The starting design is a 75-residue minibinder that lays two helices against the large ribosomal subunit protein bL9 from Myxococcota.

Target sequence: MQIILTQDVEHLGKAGELVSVKPGYGRNYLVPRGMAVSATVRNKNRLDHEKSLIEKKVAKEKATATEVAAKINVMTLQFERQVGEDEKLFGSVTSRDIAEQLKKAGVEIDHRWVNLDAAVKALGKYEVPVRLQAGVIANLKFWVVGKDK

Starting design: SRRERSDRRLLPMIRMAYEGAEDTLEGAPGDARLRRIVAETLLRMFRSILRRTKTPAARRRIRRLERRFRRRYLP

Co-folded model of the target and the binder:
Amino acid sequence: MQIILTQDVEHLGKAGELVSVKPGYGRNYLVPRGMAVSATVRNKNRLDHEKSLIEKKVAKEKATATEVAAKINVMTLQFERQVGEDEKLFGSVTSRDIAEQLKKAGVEIDHRWVNLDAAVKALGKYEVPVRLQAGVIANLKFWVVGKDK
Amino acid sequence: SRRERSDRRLLPMIRMAYEGAEDTLEGAPGDARLRRIVAETLLRMFRSILRRTKTPAARRRIRRLERRFRRRYLP
């Protein structure tokens, strides 16, 4: 009996593959568990359509993330903070501060997507990765400068 | 002066933005939609920074960068 796998099955094949199995195995094990469907033209066409929809969705997510990354890669943010001695801040710059400034500039992201190991506590130039959807990574540049005294 | 210190901080910001734009566009040549997004973002930054920049020399350098970008990417 010929079947189309709807998921990866170890030692049998990958999702979407057409495989030949013993009728009892296909009819009484694989099909009832939703691991395969019979290899009809209708079933193949349905699975091909569902795969196409998933591929289109993933491509759209990647395109959207790429556009957001392009904006972030061009931007340079500036944070003014009060400083004490030795250029250390009285406060800090956190991933939440970064996400807030991006939101004001029209780029809405989750602060957890900003890969900042620790809150910034010194003046200077910084570059941090921002992990967007679909594996897209942006490089955010920002400055921490002292307020006018 | 305070104006001179402020203008010195603004030039590196626009240079970094320009470099980010070049990196993005050189990575995807021929993508017209991406070029438009990058150009709109960068030109907005040029306008914002020029409004804050008071020293004539700094303003001339920023305008020169903008003309270079327009000539190369917005023919």

The binder's first helix crosses the target's strands, with P12 on W143, M13 on T76 and Q78, and M16 against K125, K141 and W143. Its second helix follows a target helix, where binder R33 pairs with E67 and binder V38, T41 and L42 gather around V74. All structures and binding outcomes here are predicted; none is measured. Each step mutates the parent, the best design up to that point.

## Step 1: G20V

With G20V in the first helix, predicted binding is weaker. The glycine only grazes target N73, V74 and K141, and valine leaves the model without a reliable pose. The helix probably passes too close to the target here to admit a branched side chain.

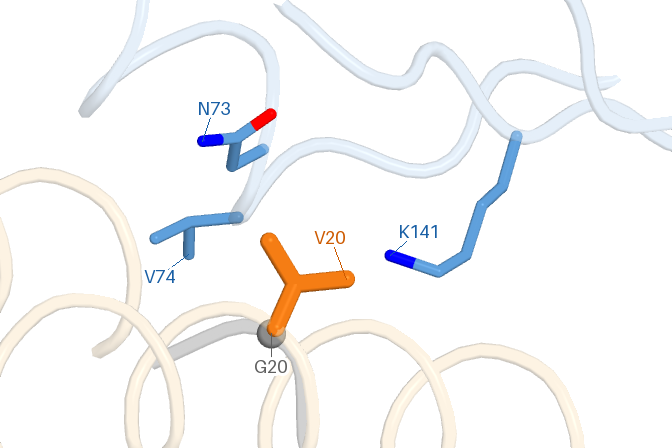
G20V laid onto the parent's pose near N73, V74 and K141, with the old side chain gray, the new one orange and target residues blue. Only one of the repeated predictions is pictured each time, with dashes for its possible hydrogen bonds; only those that persist from model to model count as bonds in the text.

## Step 2: A21V

One residue along, A21V lowers predicted affinity. Alanine lightly touches target V74, whereas the valine variant cannot be placed with confidence. A light contact need not mean there is room to fill.

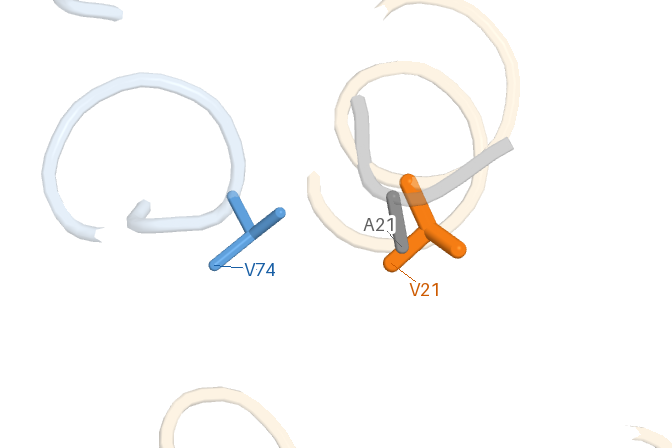
A21V beside target V74.

## Step 3: P12A

P12A is predicted to bind far more tightly and becomes the parent. Both residues rest on target W143, but binder R9 now joins in against that ring. Proline lacks the amide hydrogen that a helix uses for hydrogen bonding, so alanine plausibly gives a more regular first helix while keeping a small nonpolar contact.

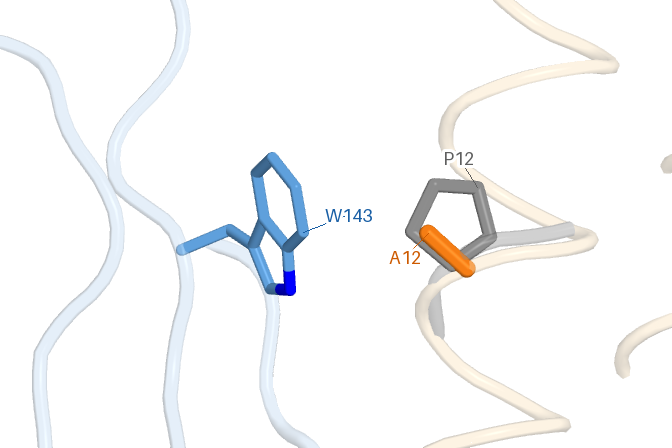
P12A beside target W143.

## Step 4: I37V

Computed binding goes down with I37V in the second helix. Valine still meets target E67 and K71, but binder L34 loses A70 and V38 loses V74. Isoleucine's extra carbon may help seat the helix so that these neighbors reach the target.

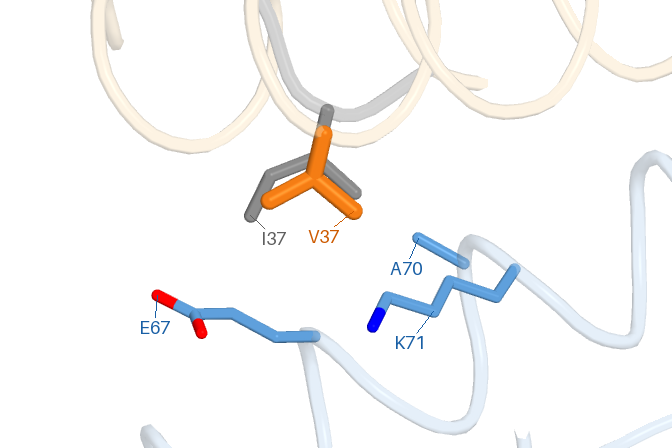
I37V with target E67, A70 and K71.

## Step 5: L34Y

L34Y makes the design much less likely to bind, by the model. Tyrosine keeps leucine's contact with target A70 and extends to T66. Binder A21 gains V74, but A17 loses it and T24 leaves A70, suggesting that the bulky ring shifts the adjacent helix.

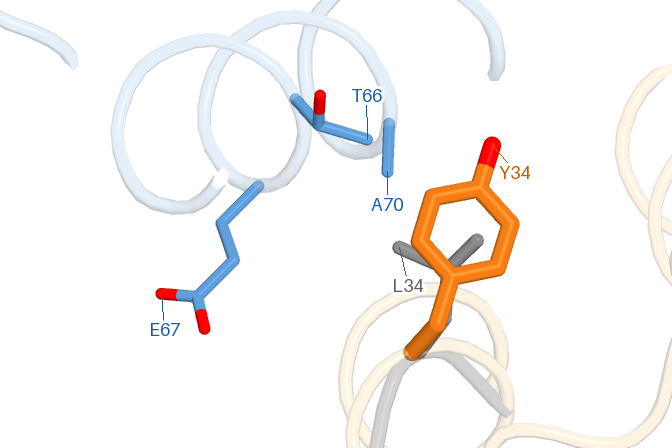
L34Y with target T66, E67 and A70.

## Step 6: M16E

Predicted affinity decreases sharply with M16E. Glutamate forms a salt bridge with target K125 and still touches K141, but gives up methionine's contact with W143. Binder A12 also leaves W143, L34 leaves A70, and M13 loses its backbone hydrogen bond to T76. An ion pair seems a poor exchange for nonpolar packing on the tryptophan.

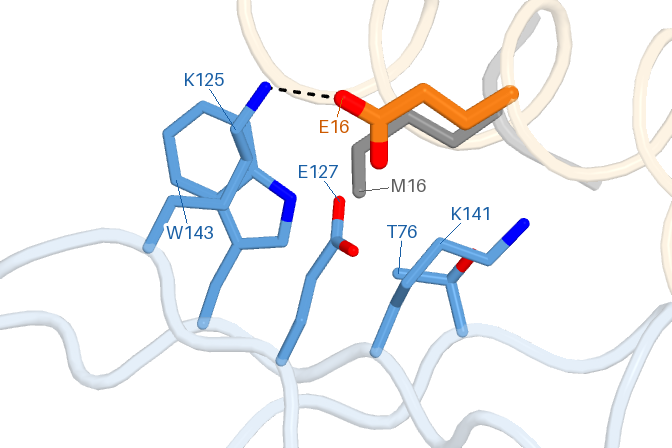
M16E with target T76, K125, E127, K141 and W143.

## Step 7: G20A

For G20A, predicted binding is much weaker. Where glycine skims target N73 and V74, a single added methyl leaves no dependable pose. Together with the valine result, this suggests that position 20 has no space for a side chain.

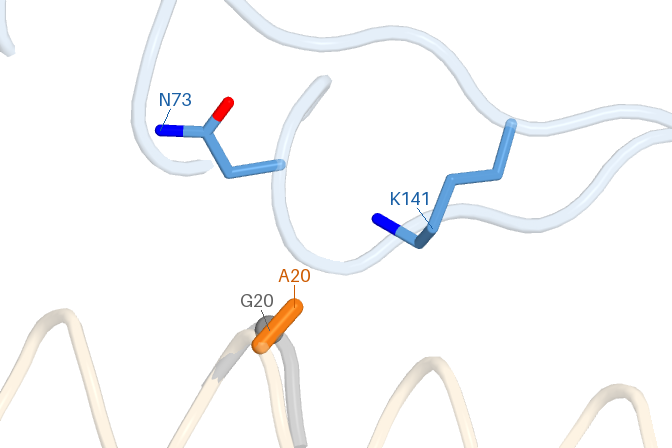
G20A laid onto the parent's pose near target N73 and K141.

## Step 8: M16I

M16I is predicted to bind far more weakly. Isoleucine retains target K141 but misses K125 and W143. Although binder A21 picks up V74, M13 loses its hydrogen bond to T76, and T24 and L34 both leave A70. Nonpolar character alone appears insufficient: the site seems to need methionine's long, flexible, unbranched chain.

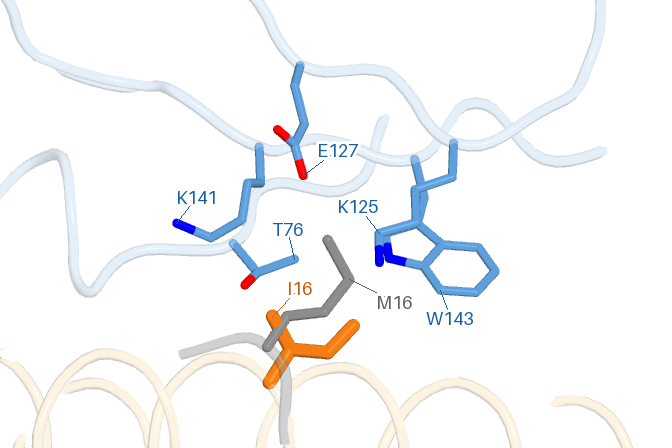
M16I with target T76, K125, E127, K141 and W143.

## Step 9: R33M

R33M sends computed binding steeply down. Methionine lies against target E67 as arginine does, but cannot form the salt bridge, and binder T24 and L34 lose A70. The charge pair probably anchors this end of the interface.

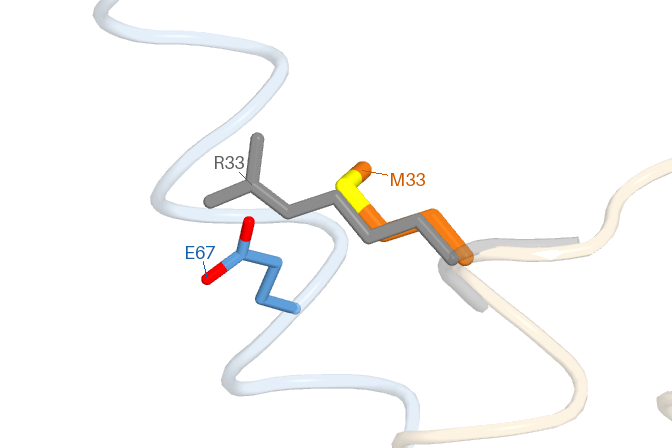
R33M beside target E67.

## Step 10: M45Q

With M45Q, predicted affinity increases, and the mutation is carried forward. In the second helix, methionine covers target loop residues M75 and T76, while glutamine touches only M75. Contact with V74 also passes from binder A17 to A21. A polar amide may suit the edge of the loop, though these contacts do not clearly explain the gain.

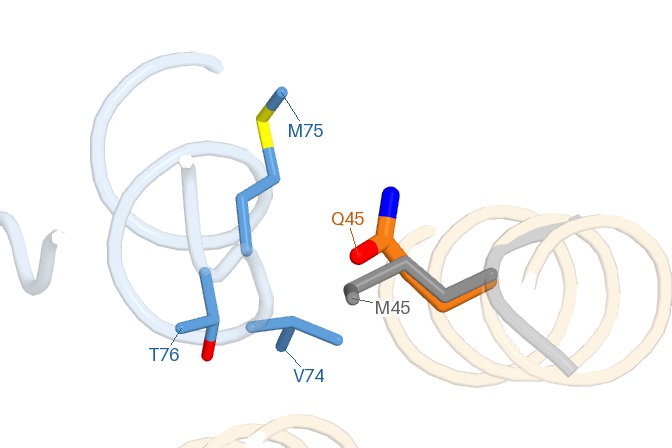
M45Q with target V74, M75 and T76.

## Step 11: M16E

On the new parent, M16E is again much less likely to bind, by the model. The salt bridge to target K125 forms, but position 16 now loses both K141 and W143, and binder L34 leaves A70. In both backgrounds, the charge seems unable to replace methionine's broad packing.

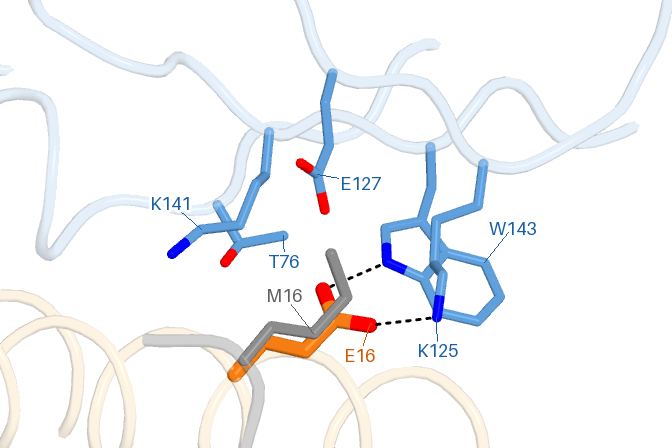
M16E in the Q45 background, with target T76, K125, E127, K141 and W143.

## Step 12: A21T

Predicted binding is far weaker with A21T. Alanine now sits firmly on target V74, and threonine yields no trustworthy pose. Like valine, threonine branches next to the backbone, so crowding could account for both results.

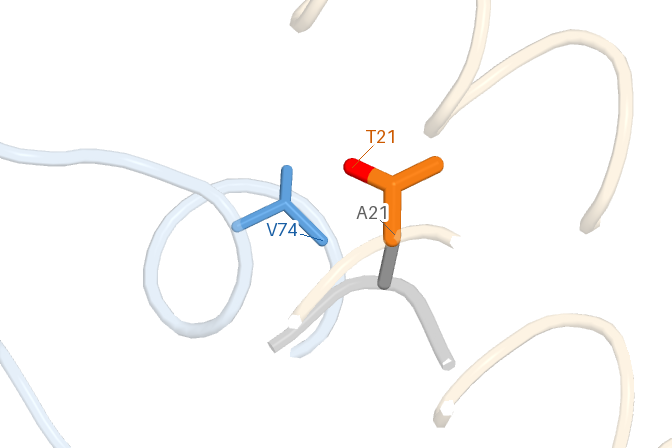
A21T beside target V74.

## Step 13: L42E

Computed binding drops heavily with L42E. Leucine belongs to the second helix's cluster around target V74, and with glutamate the model finds no convincing arrangement. Burying a carboxylate against a nonpolar side chain is likely to be costly.

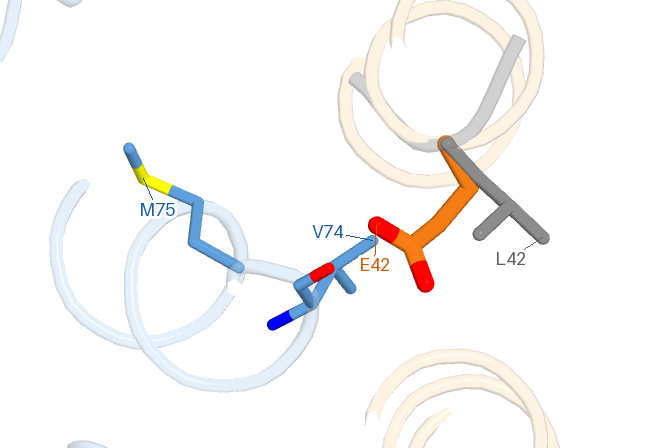
L42E laid onto the parent's pose near target V74 and M75.

## Step 14: A17S

A17S is predicted to bind more tightly and joins the parent. Alanine only brushes target V74 and T76, whereas serine hydrogen bonds to the V74 backbone and to T76. Binder Q45 also gains a hydrogen bond to the T76 backbone. The hydroxyl appears small enough to fit while satisfying polar groups along the loop.

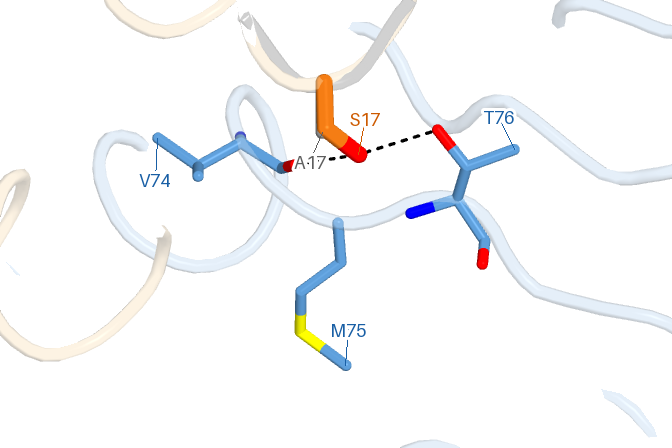
A17S with target V74, M75 and T76.

## Step 15: L10M

L10M leaves predicted affinity essentially unchanged, so the parent keeps leucine. In the first helix, L10 makes no lasting target contact, and methionine merely brushes target Q78. The position seems too peripheral for this exchange to matter.

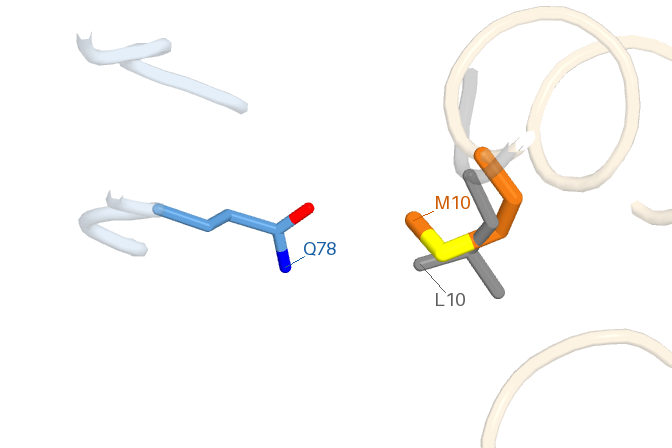
L10M near target Q78.

## Step 16: Q45K

With Q45K, predicted binding is much weaker. Lysine preserves the hydrogen bond to the target's T76 backbone, and binder S17 gains packing on V74. However, R9 loses a hydrogen bond to Q78, V38 leaves V74 and T41 leaves K71. The longer, charged side chain may hold the loop at the expense of the wider fit.

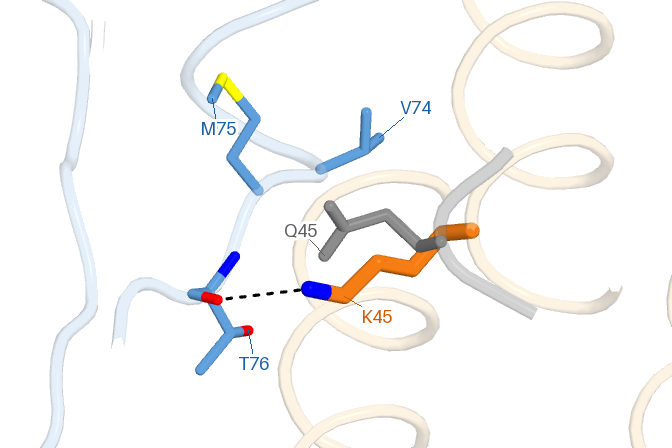
Q45K with target V74, M75 and T76.

## Step 17: L42V

Predicted affinity falls greatly with L42V. Valine still touches target V74, yet binder A12 loses W143, T24 loses A70 and S17 loses its hydrogen bond to T76. The shorter side chain may let the helices settle differently, disturbing distant contacts.

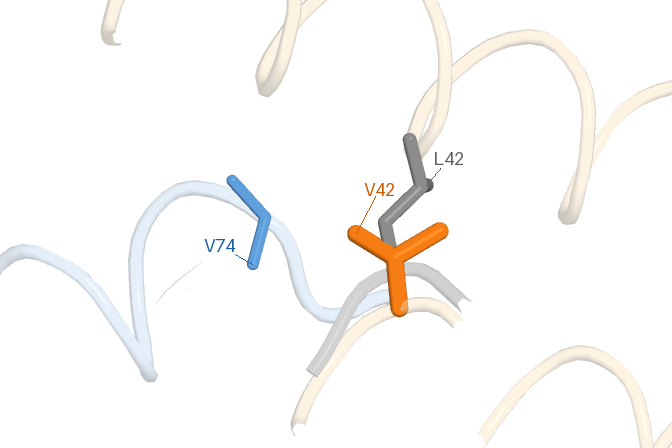
L42V beside target V74.

## Step 18: L42K

L42K is far less likely to bind, by the model. Replacing leucine's contact with target V74 by a lysine leaves no credible pose. Given the glutamate and valine results, the position appears to need both leucine's reach and its nonpolar character.

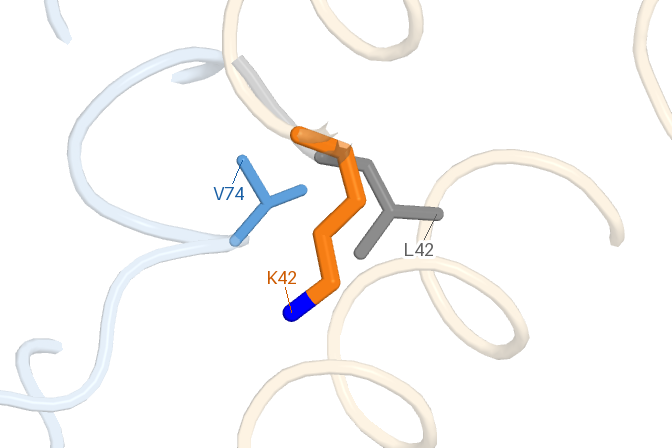
L42K beside target V74.

## The resulting design

The best design carries P12A, A17S and M45Q. Its predicted binding is far stronger than that of the starting design, and its interface is modelled with confidence.

Final design: SRRERSDRRLLAMIRMSYEGAEDTLEGAPGDARLRRIVAETLLRQFRSILRRTKTPAARRRIRRLERRFRRRYLP

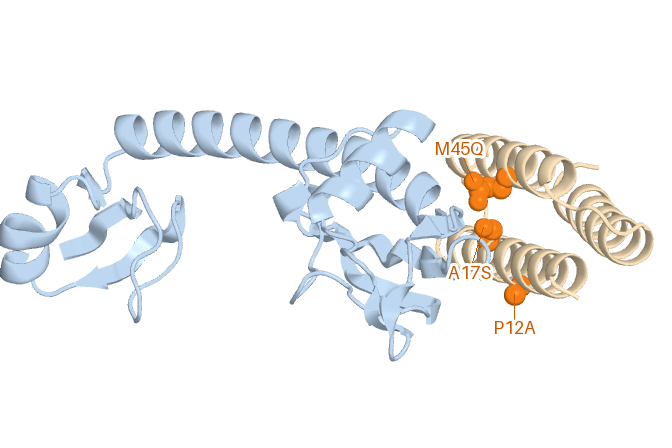
The final complex, with the target pale blue, the binder pale orange and the side chains that differ from the start as orange spheres.

## What the target wants

The predictions favor nonpolar packing around two target residues, V74 and W143. Binder A21, V38, T41 and L42 surround V74, with leucine preferred at 42 over a shorter or charged residue. W143 is covered by binder R9, A12, M13 and M16. Alanine suits position 12 better than proline, and position 16 favors methionine's reach over branching or a salt bridge.

Between these patches, the target loop favors neutral hydrogen-bonding partners: serine at binder position 17 and glutamine, rather than methionine or lysine, at 45. Along the target helix, the predictions favor binder R33 paired with E67, L34 on A70 and I37 against E67 and K71.

They disfavor added bulk at binder G20, A21 and L34, trimming I37 or L42, removing the charge at 33, and introducing one at 16, 42 or 45. A new local contact can come with losses elsewhere, so the modelled preference is for side chains that fit their own site while leaving both helices seated.